The surface that the binder covered was a largely helical stretch of a resolvase/invertase-type recombinase catalytic domain-containing protein, with nonpolar and charged side chains spread over the helices and adjoining loops. The binder was an antibody Fv, numbered here sequentially along each chain. All structures and binding effects were computed estimates and would need confirming by experiment.

Target: MEHPAVVLHLTLDQRDQLDRLLRTLIAHGDVIAMSKPECLEAQTLPTLGQAIFDAANAVREMLEQRVEQTHQAGGRRPPNFE

Starting design: VH: QVQLQESGPGLVKPSETLSLTCTVSGGSISSGFDNWGWIRQPPGKGLEWIGSIFLLGITAYNPSLKSRVTISVDTSKNQFSLKMNSMTAADTAVYYCARAGRFLDDDSGHPRSYYIAYWGQGTLVTVSS VL: QSALTQPPSVSGAPGQRVAISCTGSSANLGADSFVHWYQQLPRTAPKLLIYGNSNRPSGVPDRFSGSQSGTSASLVITGLQPEDEADYFCQSGPGGGSDDVFGTGTKVTVL

Folding the sequences together gives this model.
Amino acid sequence: MEHPAVVLHLTLDQRDQLDRLLRTLIAHGDVIAMSKPECLEAQTLPTLGQAIFDAANAVREMLEQRVEQTHQAGGRRPPNFE
Amino acid sequence: QVQLQESGPGLVKPSETLSLTCTVSGGSISSGFDNWGWIRQPPGKGLEWIGSIFLLGITAYNPSLKSRVTISVDTSKNQFSLKMNSMTAADTAVYYCARAGRFLDDDSGHPRSYYIAYWGQGTLVTVSS
Amino acid sequence: QSALTQPPSVSGAPGQRVAISCTGSSANLGADSFVHWYQQLPRTAPKLLIYGNSNRPSGVPDRFSGSQSGTSASLVITGLQPEDEADYFCQSGPGGGSDDVFGTGTKVTVL
């Protein structure tokens, strides 16, 4: 018996934000990987570390928000909650 | 086509601060993963990297110049700038702004090196009394 | 810090082959480094000629080729043309822009 596939739905705004977050991670990783410490300012590595953590955490939060429910075919409103 | 154009004074007095601006056209300074930098060339001599600015304003500088150099970006004007304090006659050179491209590993996609994809026209800065 | 060493000049007649060496150390030109080359025509800015040891950007003729072995790299120009008379600079480093090392430059003269 197979489990149903899990589908992640993103809005266009969420897709754009995810792209920006991933670009930030890549760019900061590039600086760390390619730069010698003597060329960087003293606060640069702590700053990069914080930026990487923040971007990665934002991506994790987007993934932990369940994808928006696929809108129901048939046009029904959700059942009452009262 | 990306184009880079330096602007600023051609003459600076000793001990004063050089301020140069690079205007980028044909592309956005805030897009992609490229970095933006300054390189200089004393007349008849070789090339010296001054410093670069990366995505989100991270900077790296040549250790021999680091104490007197600041590079900044103004994304609203699509410009980045160089300030260099305490100029001396040894700082007389043609100053180039530049856009560096990433040479990537084909398999992993991570950068292996940077190269200078585009150079500005260059501006001569003379340090003289 | 230390520049990569290039011959100050090389020359050749039109149609000839010339080679420009770029020599460093394991610290600035080794197995994990990549070499880029720039052409600087008289009184102009440098332009990218070769990147990543041997790649030619669009518009660069295939008579220009590059290679790297050990702590040395080479730029070869075959079929030398009068418009190839210029200064040529190598650049090496693992990258980062922060540690880029330029060569001392080579003037190519077409006789």
């Amino acid at each position: 018996m197979e489990h149903p596939a899990v589908v992640l739905h993103l809005t266009l705004d969420q897709r754009d934000q995810l792209d920006r977050l991933l670009r930030t991670l890549i760019a900061h990783g590039d600086v760390i990987a390619m730069s010698k410490p003597e060329c960087l300012e003293a606060q640069t590595l702590p700053t990069l570390g914080q930026a990487i953590f923040d971007a990665a955490n934002a991506v994790r939060e987007m993934l932990e928000q369940r994808v928006e429910q696929t809108h129901q075919a048939g046009g029904r409103r959700p059942p009452n909650f009262e | 086509q990306v184009q880079l154009q330096e602007s600023g004074p051609g003459l600076v007095k000793p001990s004063e601060t050089l301020s140069l601006t690079c205007t980028v056209s044909g592309g956005s300074i805030s897009s992609g993963f490229d970095n933006w930098g300054w390189i200089r060339q004393p007349p008849g001599k070789g090339l010296e990297w001054i410093g670069s600015i990366f995505l989100l304003g991270i900077t790296a500088y040549n250790p021999s110049l680091k104490s007197r150099v600041t590079i900044s970006v103004d994304t609203s004007k699509n410009q980045f700038s160089l300030k260099m304090n305490s100029m001396t006659a040894a700082d007389t050179a043609v100053y180039y702004c530049a856009r560096a491209g990433r040479f990537l590993d084909d398999d992993s996609g991570h950068p292996r090196s940077y190269y200078i994809a585009y150079w500005g026209q260059g501006t001569l800065v003379t340090v003289s009394s | 810090q230390s520049a990569l060493t290039q011959p100050p000049s090389v020359s050749g007649a039109p149609g000839q082959r010339v080679a420009i060496s770029c020599t460093g150390s394991s610290a600035n030109l080794g197995a994990d480094s990549f070499v880029h080359w720039y052409q600087q025509l008289p009184r102009t800015a440098p332009k990218l000629l070769i990147y990543g040891n041997s790649n030619r950007p669009s518009g660069v003729p295939d008579r220009f080729s590059g290679s790297q072995s050990g702590t040395s790299a080479s730029l070869v120009i075959t079929g030398l043309q009068p418009e190839d008379e210029a200064d040529y600079f190598c650049q090496s480093g693992p990258g980062g822009g922060s540690d880029d090392v330029f060569g001392t430059g080579t003037k190519v003269t077409v006789l």

The first design, heavy-chain F54L + Y61R, was predicted to improve binding and became the running best. The start had no reliable binding pose, whereas heavy-chain Arg61 now made a backbone-to-backbone hydrogen bond with target Cys39 and a salt bridge with target Glu41. Heavy-chain Leu54 only grazed target Val31, Ser35 and Leu40. The charge pairing may have helped, but the edits were not tested apart.

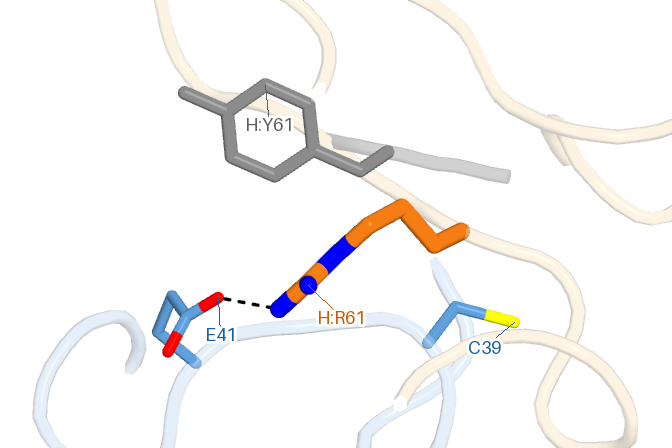
Heavy-chain Y61R beside target Cys39 and Glu41, with the old side chain gray, the new one orange and target residues blue. Throughout, dashed lines are the polar contacts of just the one model drawn; only those that persist from model to model count as bonds in the text.

With heavy-chain L55Y + A60V, the modelled hold on the target was far looser. Heavy-chain Leu55 had rested against target Ala27, and heavy-chain Ala60 had brushed target Cys39 and Leu40. With both side chains enlarged, the binder could not be placed reliably, leaving no contacts to show which edit was responsible.

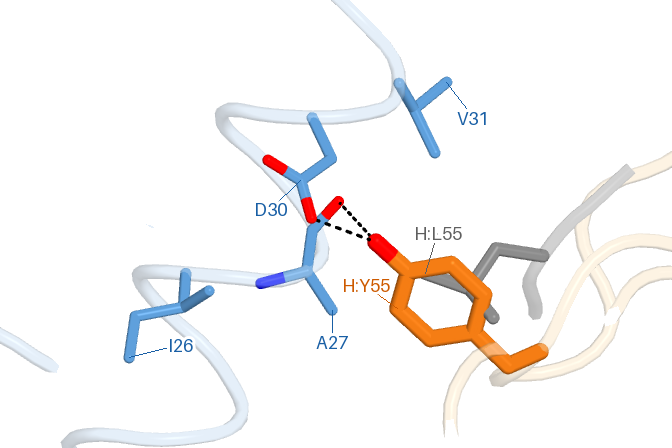
Heavy-chain L55Y with target Ile26, Ala27, Asp30 and Val31.

Against the running best, the heavy-chain F33L + A60V variant was expected to bind far more weakly. Heavy-chain Phe33 had made only glancing contact with target Asp30, yet the variant had no dependable pose. This design and the previous one shared A60V, which cast suspicion on valine in this setting without isolating it.

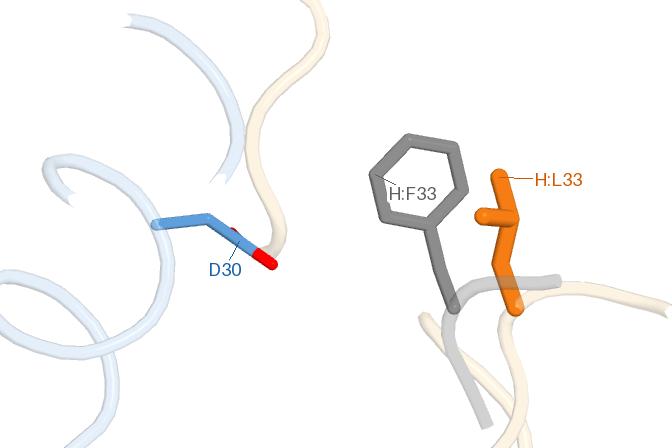
Heavy-chain F33L near target Asp30, with the variant laid onto the earlier design's pose.

Next came heavy-chain F33L + L54Y + L55Y, which improved predicted binding and was carried forward. Heavy-chain Leu33 packed against target Arg23 and Ile26, heavy-chain Tyr54 settled onto target Val31, and heavy-chain Tyr55 reached target Arg23 and Thr24 as well as Ala27. The broad rings plausibly covered the helix better than the leucines had. Heavy-chain Ser30 also gained a backbone hydrogen bond to target Arg23, while heavy-chain Leu56, heavy-chain Ile58 and light-chain Pro94 parted from target Ala27, Thr44 and Lys36, respectively.

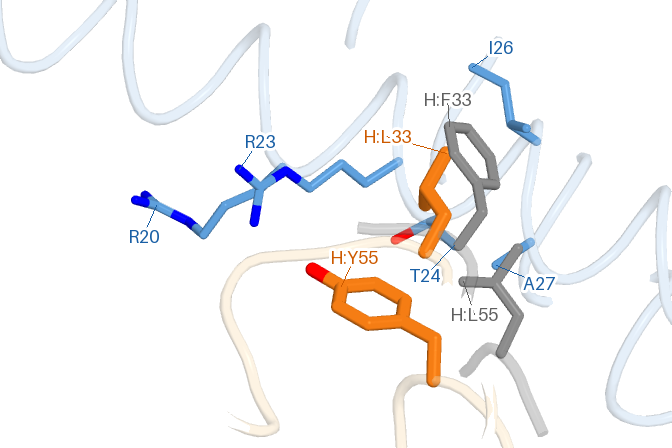
Heavy-chain L55Y + F33L with target Arg20, Arg23, Thr24, Ile26 and Ala27, the old binder laid onto the new pose.

The effect of heavy-chain Y55L + P111L was a looser computed hold. Heavy-chain Leu55 kept target Ala27 but no longer reached Arg23 or Thr24, while heavy-chain Leu111 lay against target Asp30 and Met34 as the proline had. The lost tyrosine packing was the likelier cause, although removing proline could also have relaxed its loop.

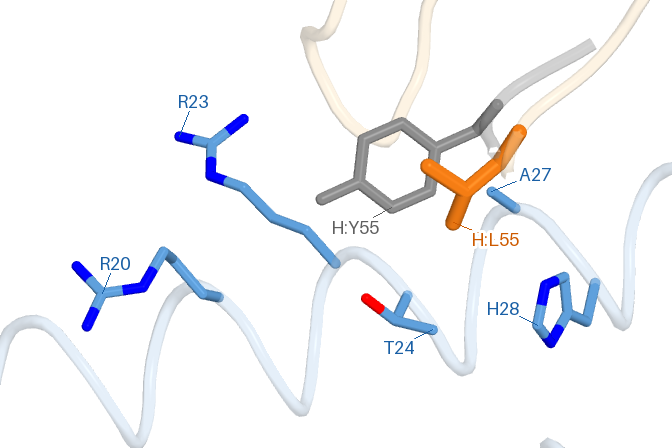
Heavy-chain Y55L with target Arg20, Arg23, Thr24, Ala27 and His28.

The heavy-chain L56I + P111Q variant was predicted to bind more weakly than the running best. Heavy-chain Ile56 retained target His28 but lost Thr24, and heavy-chain Gln111 made no lasting contact. Heavy-chain Ser30 and Tyr55 both released target Arg23, and the tyrosine also left target Thr24. Heavy-chain Arg112 gained a salt bridge to target Asp30 and packing on Met34, apparently too little to compensate.

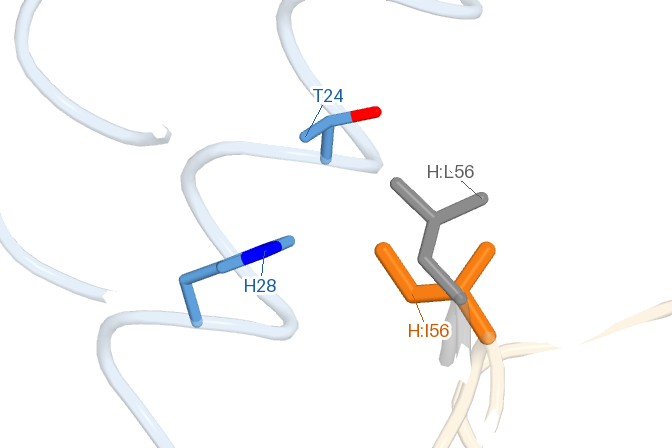
Heavy-chain L56I with target Thr24 and His28.

The design with heavy-chain R61Y + D105S + H110Y + P111M worsened modelled binding. Heavy-chain Tyr61 preserved the backbone bond to target Cys39 but gave up the salt bridge to Glu41, and heavy-chain Met111 lacked the proline's packing. Heavy-chain positions 105 and 110 had no stable contact before or after. Heavy-chain Ile58 and Lys66 picked up target His28 and Glu41, respectively, and no single edit could be blamed.

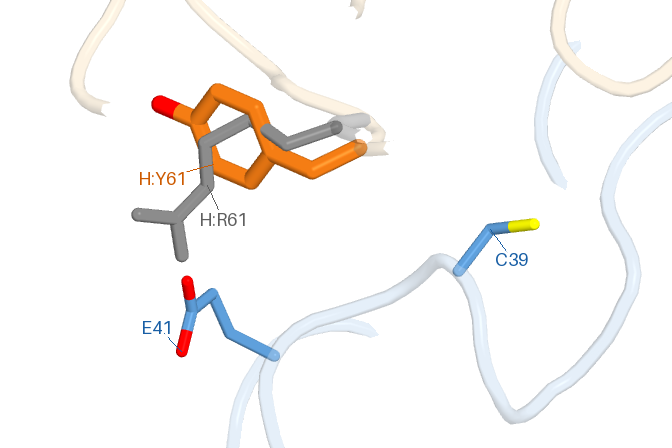
Heavy-chain R61Y with target Cys39 and Glu41.

Under heavy-chain L56V + R61H, the predicted hold became much looser. Heavy-chain Leu56 had lain against target Thr24 and His28, and heavy-chain Arg61 had paired with target Glu41. Valine is shorter and histidine mostly uncharged, but without a trustworthy pose the contacts could not explain the size of the loss.

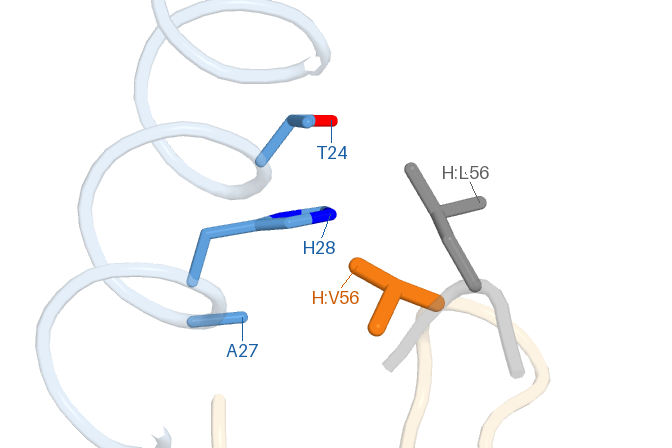
Heavy-chain L56V with target Thr24, Ala27 and His28.

Compared with the running best, heavy-chain S30Y + R102S + S113R was computed to bind far more weakly. No reliable pose remained. Previously, heavy-chain Ser30 had bonded to target Arg23, heavy-chain Arg102 had formed a salt bridge with target Asp30, and heavy-chain Ser113 had skimmed target Met34. Losing the charge pair could have been costly, as could crowding where the two small serines had been.

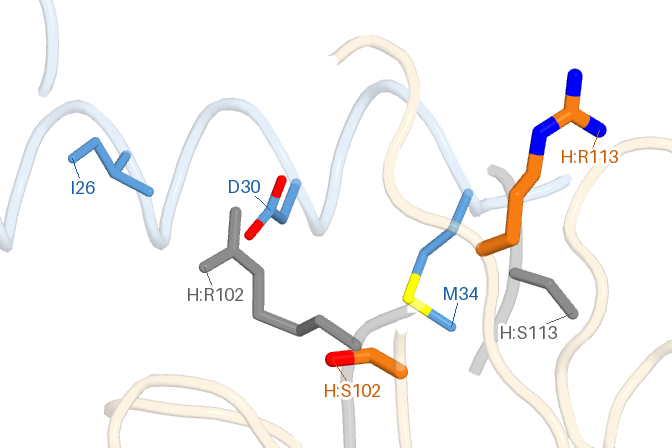
Heavy-chain R102S + S113R with target Ile26, Asp30 and Met34.

Then came heavy-chain I58N + Y114R + light-chain G97S, which greatly worsened expected binding. Heavy-chain Ile58 had packed against target Val31 and Leu48, heavy-chain Tyr114 had covered target Met34, and light-chain Gly97 had just reached target Cys39. The variant could not be placed with confidence, perhaps because polar side chains suited these nonpolar partners poorly.

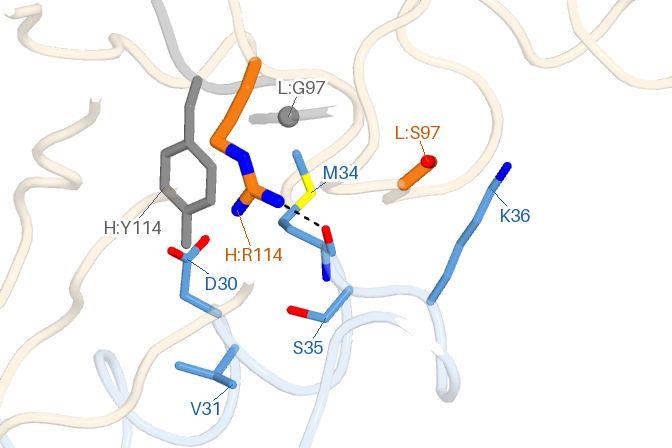
Heavy-chain Y114R + light-chain G97S with target Asp30, Val31, Met34, Ser35 and Lys36.

With heavy-chain I58Q + A60L + R61N, the modelled hold was far looser, and no dependable pose emerged. The edits put an amide where isoleucine had met target Val31 and Leu48, enlarged the alanine lying against target Cys39, and removed the charge facing target Glu41. Both designs with a polar residue at heavy-chain position 58 thus fared badly, though each carried other edits.

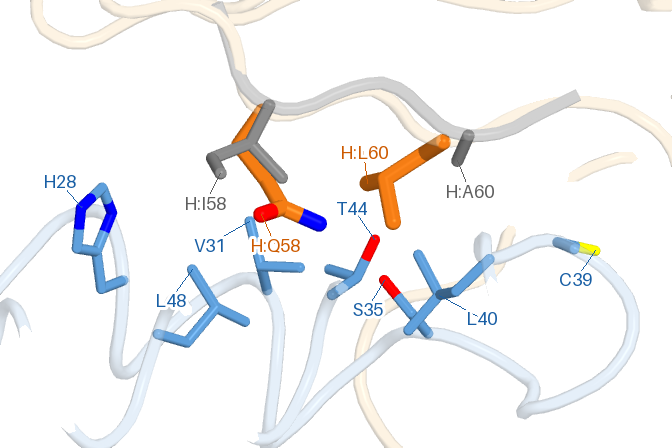
Heavy-chain I58Q + A60L near target His28, Val31, Cys39, Leu40 and Leu48, with the variant laid onto the earlier design's pose.

The heavy-chain L56G + R61Y variant was predicted to bind more tightly than the running best and replaced it. Heavy-chain Gly56 gave up the packing on target Thr24 and His28. Heavy-chain Tyr61 kept the backbone bond to target Cys39 without the salt bridge, and heavy-chain Lys66 came to lie against target Glu41. These contacts did not readily explain the gain, but they indicated that the salt bridge was dispensable here.

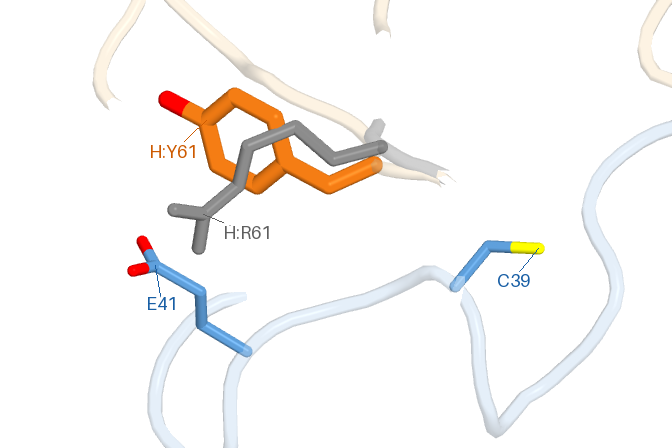
Heavy-chain R61Y beside target Cys39 and Glu41.

The next design, heavy-chain A60V + L104V + P111R + light-chain N55K, improved computed binding and was kept. Where alanine had met only target Cys39, heavy-chain Val60 also reached target Val31 and Leu40. The other edited positions had no persistent contact in either design. Heavy-chain Tyr54 and Lys66 gained packing on target Met34 and Leu40, respectively, and heavy-chain Tyr114 hydrogen-bonded to target Asp30, while heavy-chain Trp49 and Tyr55 left target Cys39 and Ala27. Valine seemed to fill a nonpolar space, but its presence in two earlier losses suggested that any benefit depended on the surrounding residues.

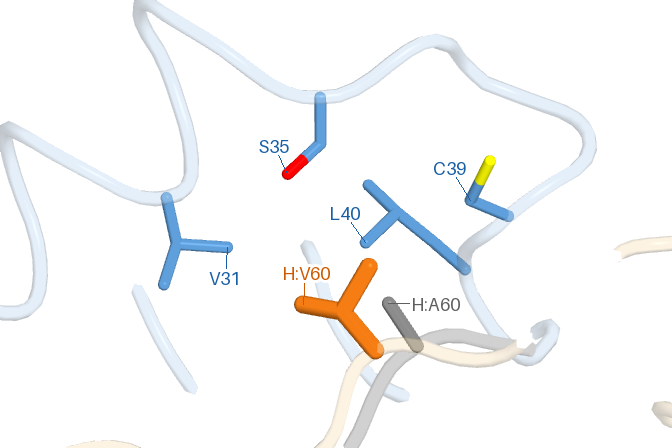
Heavy-chain A60V with target Val31, Ser35, Cys39 and Leu40.

Heavy-chain S30P + Y61L tightened the predicted hold, and both edits were carried forward. Heavy-chain Pro30 lost the backbone bond to target Arg23. Heavy-chain Leu61 kept its bond to target Cys39 but shed the packing that tyrosine had by then made on target Glu41. The contacts offered no reason for the improvement, although proline may have stiffened its loop.

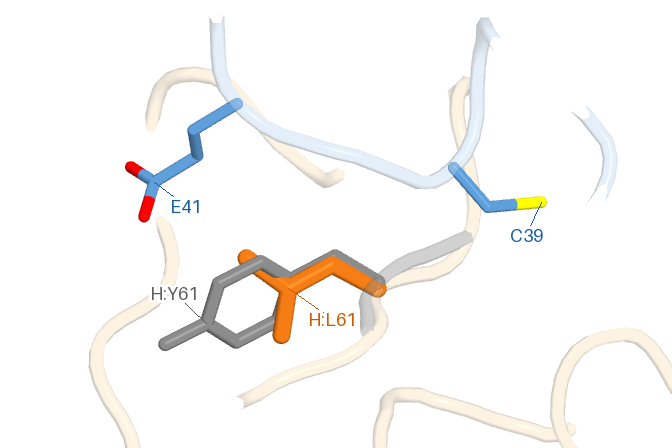
Heavy-chain Y61L with target Cys39 and Glu41.

Against that running best, heavy-chain L33P + Y55W + T59P + light-chain G95V was expected to bind far more weakly. Heavy-chain Pro33 still met target Arg23 and Ile26, whereas heavy-chain Trp55 added a hydrogen bond to target Thr24 but left Arg23. Heavy-chain Pro59, like the threonine, only brushed the target around Leu40. Light-chain position 95 lost its faint contact with target Met34, and heavy-chain Arg112 its packing on target Asp30. The new prolines may also have strained the backbone.

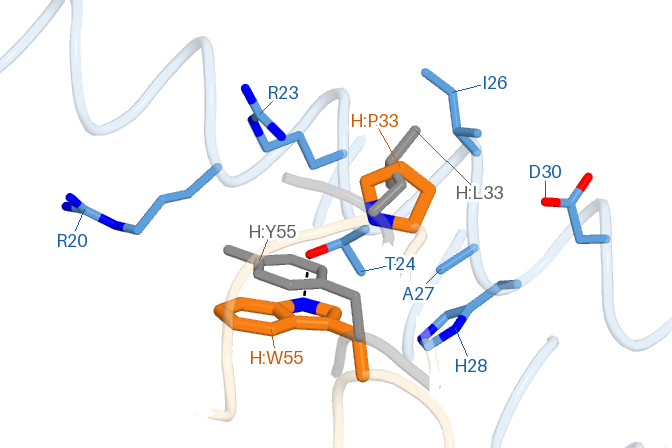
Heavy-chain Y55W + L33P with target residues including Arg23, Thr24, Ile26 and Asp30.

The best design overall was the one produced by heavy-chain S30P + Y61L. It had a confidently modelled interface and was predicted to bind far better than the start.

Final design: VH: QVQLQESGPGLVKPSETLSLTCTVSGGSIPSGLDNWGWIRQPPGKGLEWIGSIYYGGITVLNPSLKSRVTISVDTSKNQFSLKMNSMTAADTAVYYCARAGRFVDDDSGHRRSYYIAYWGQGTLVTVSS VL: QSALTQPPSVSGAPGQRVAISCTGSSANLGADSFVHWYQQLPRTAPKLLIYGNSKRPSGVPDRFSGSQSGTSASLVITGLQPEDEADYFCQSGPGGGSDDVFGTGTKVTVL

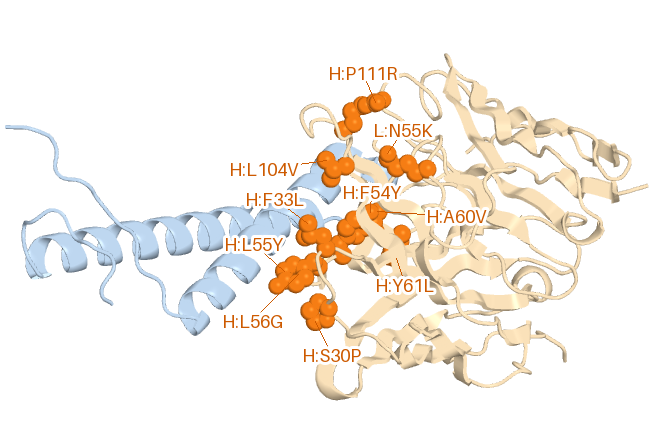
The whole final complex, with the target pale blue, the binder pale orange and side chains that differ from the start as orange spheres.

The predictions favored nonpolar coverage of the target, mostly from the second heavy-chain loop. Heavy-chain Tyr54, Ile58 and Val60 gathered around target Val31 and between them reached target His28, Met34, Leu40 and Leu48. Aliphatic heavy-chain Leu33 and aromatic Tyr55 covered target Arg23, Thr24 and Ile26. Target Asp30 was met by positive charges from heavy-chain Arg102 and Arg112 and a hydrogen bond from heavy-chain Tyr114. Heavy-chain position 61 bonded to target Cys39 through its backbone and accepted arginine, tyrosine or leucine, while heavy-chain Lys66 and light-chain Asp99 bonded to nearby target backbone.

Although every design combined several edits, the predictions argued against polar replacements for heavy-chain Ile58 or Tyr114, removing heavy-chain Arg102, exchanging heavy-chain Tyr55 for leucine or tryptophan, and placing prolines at heavy-chain positions 33 and 59.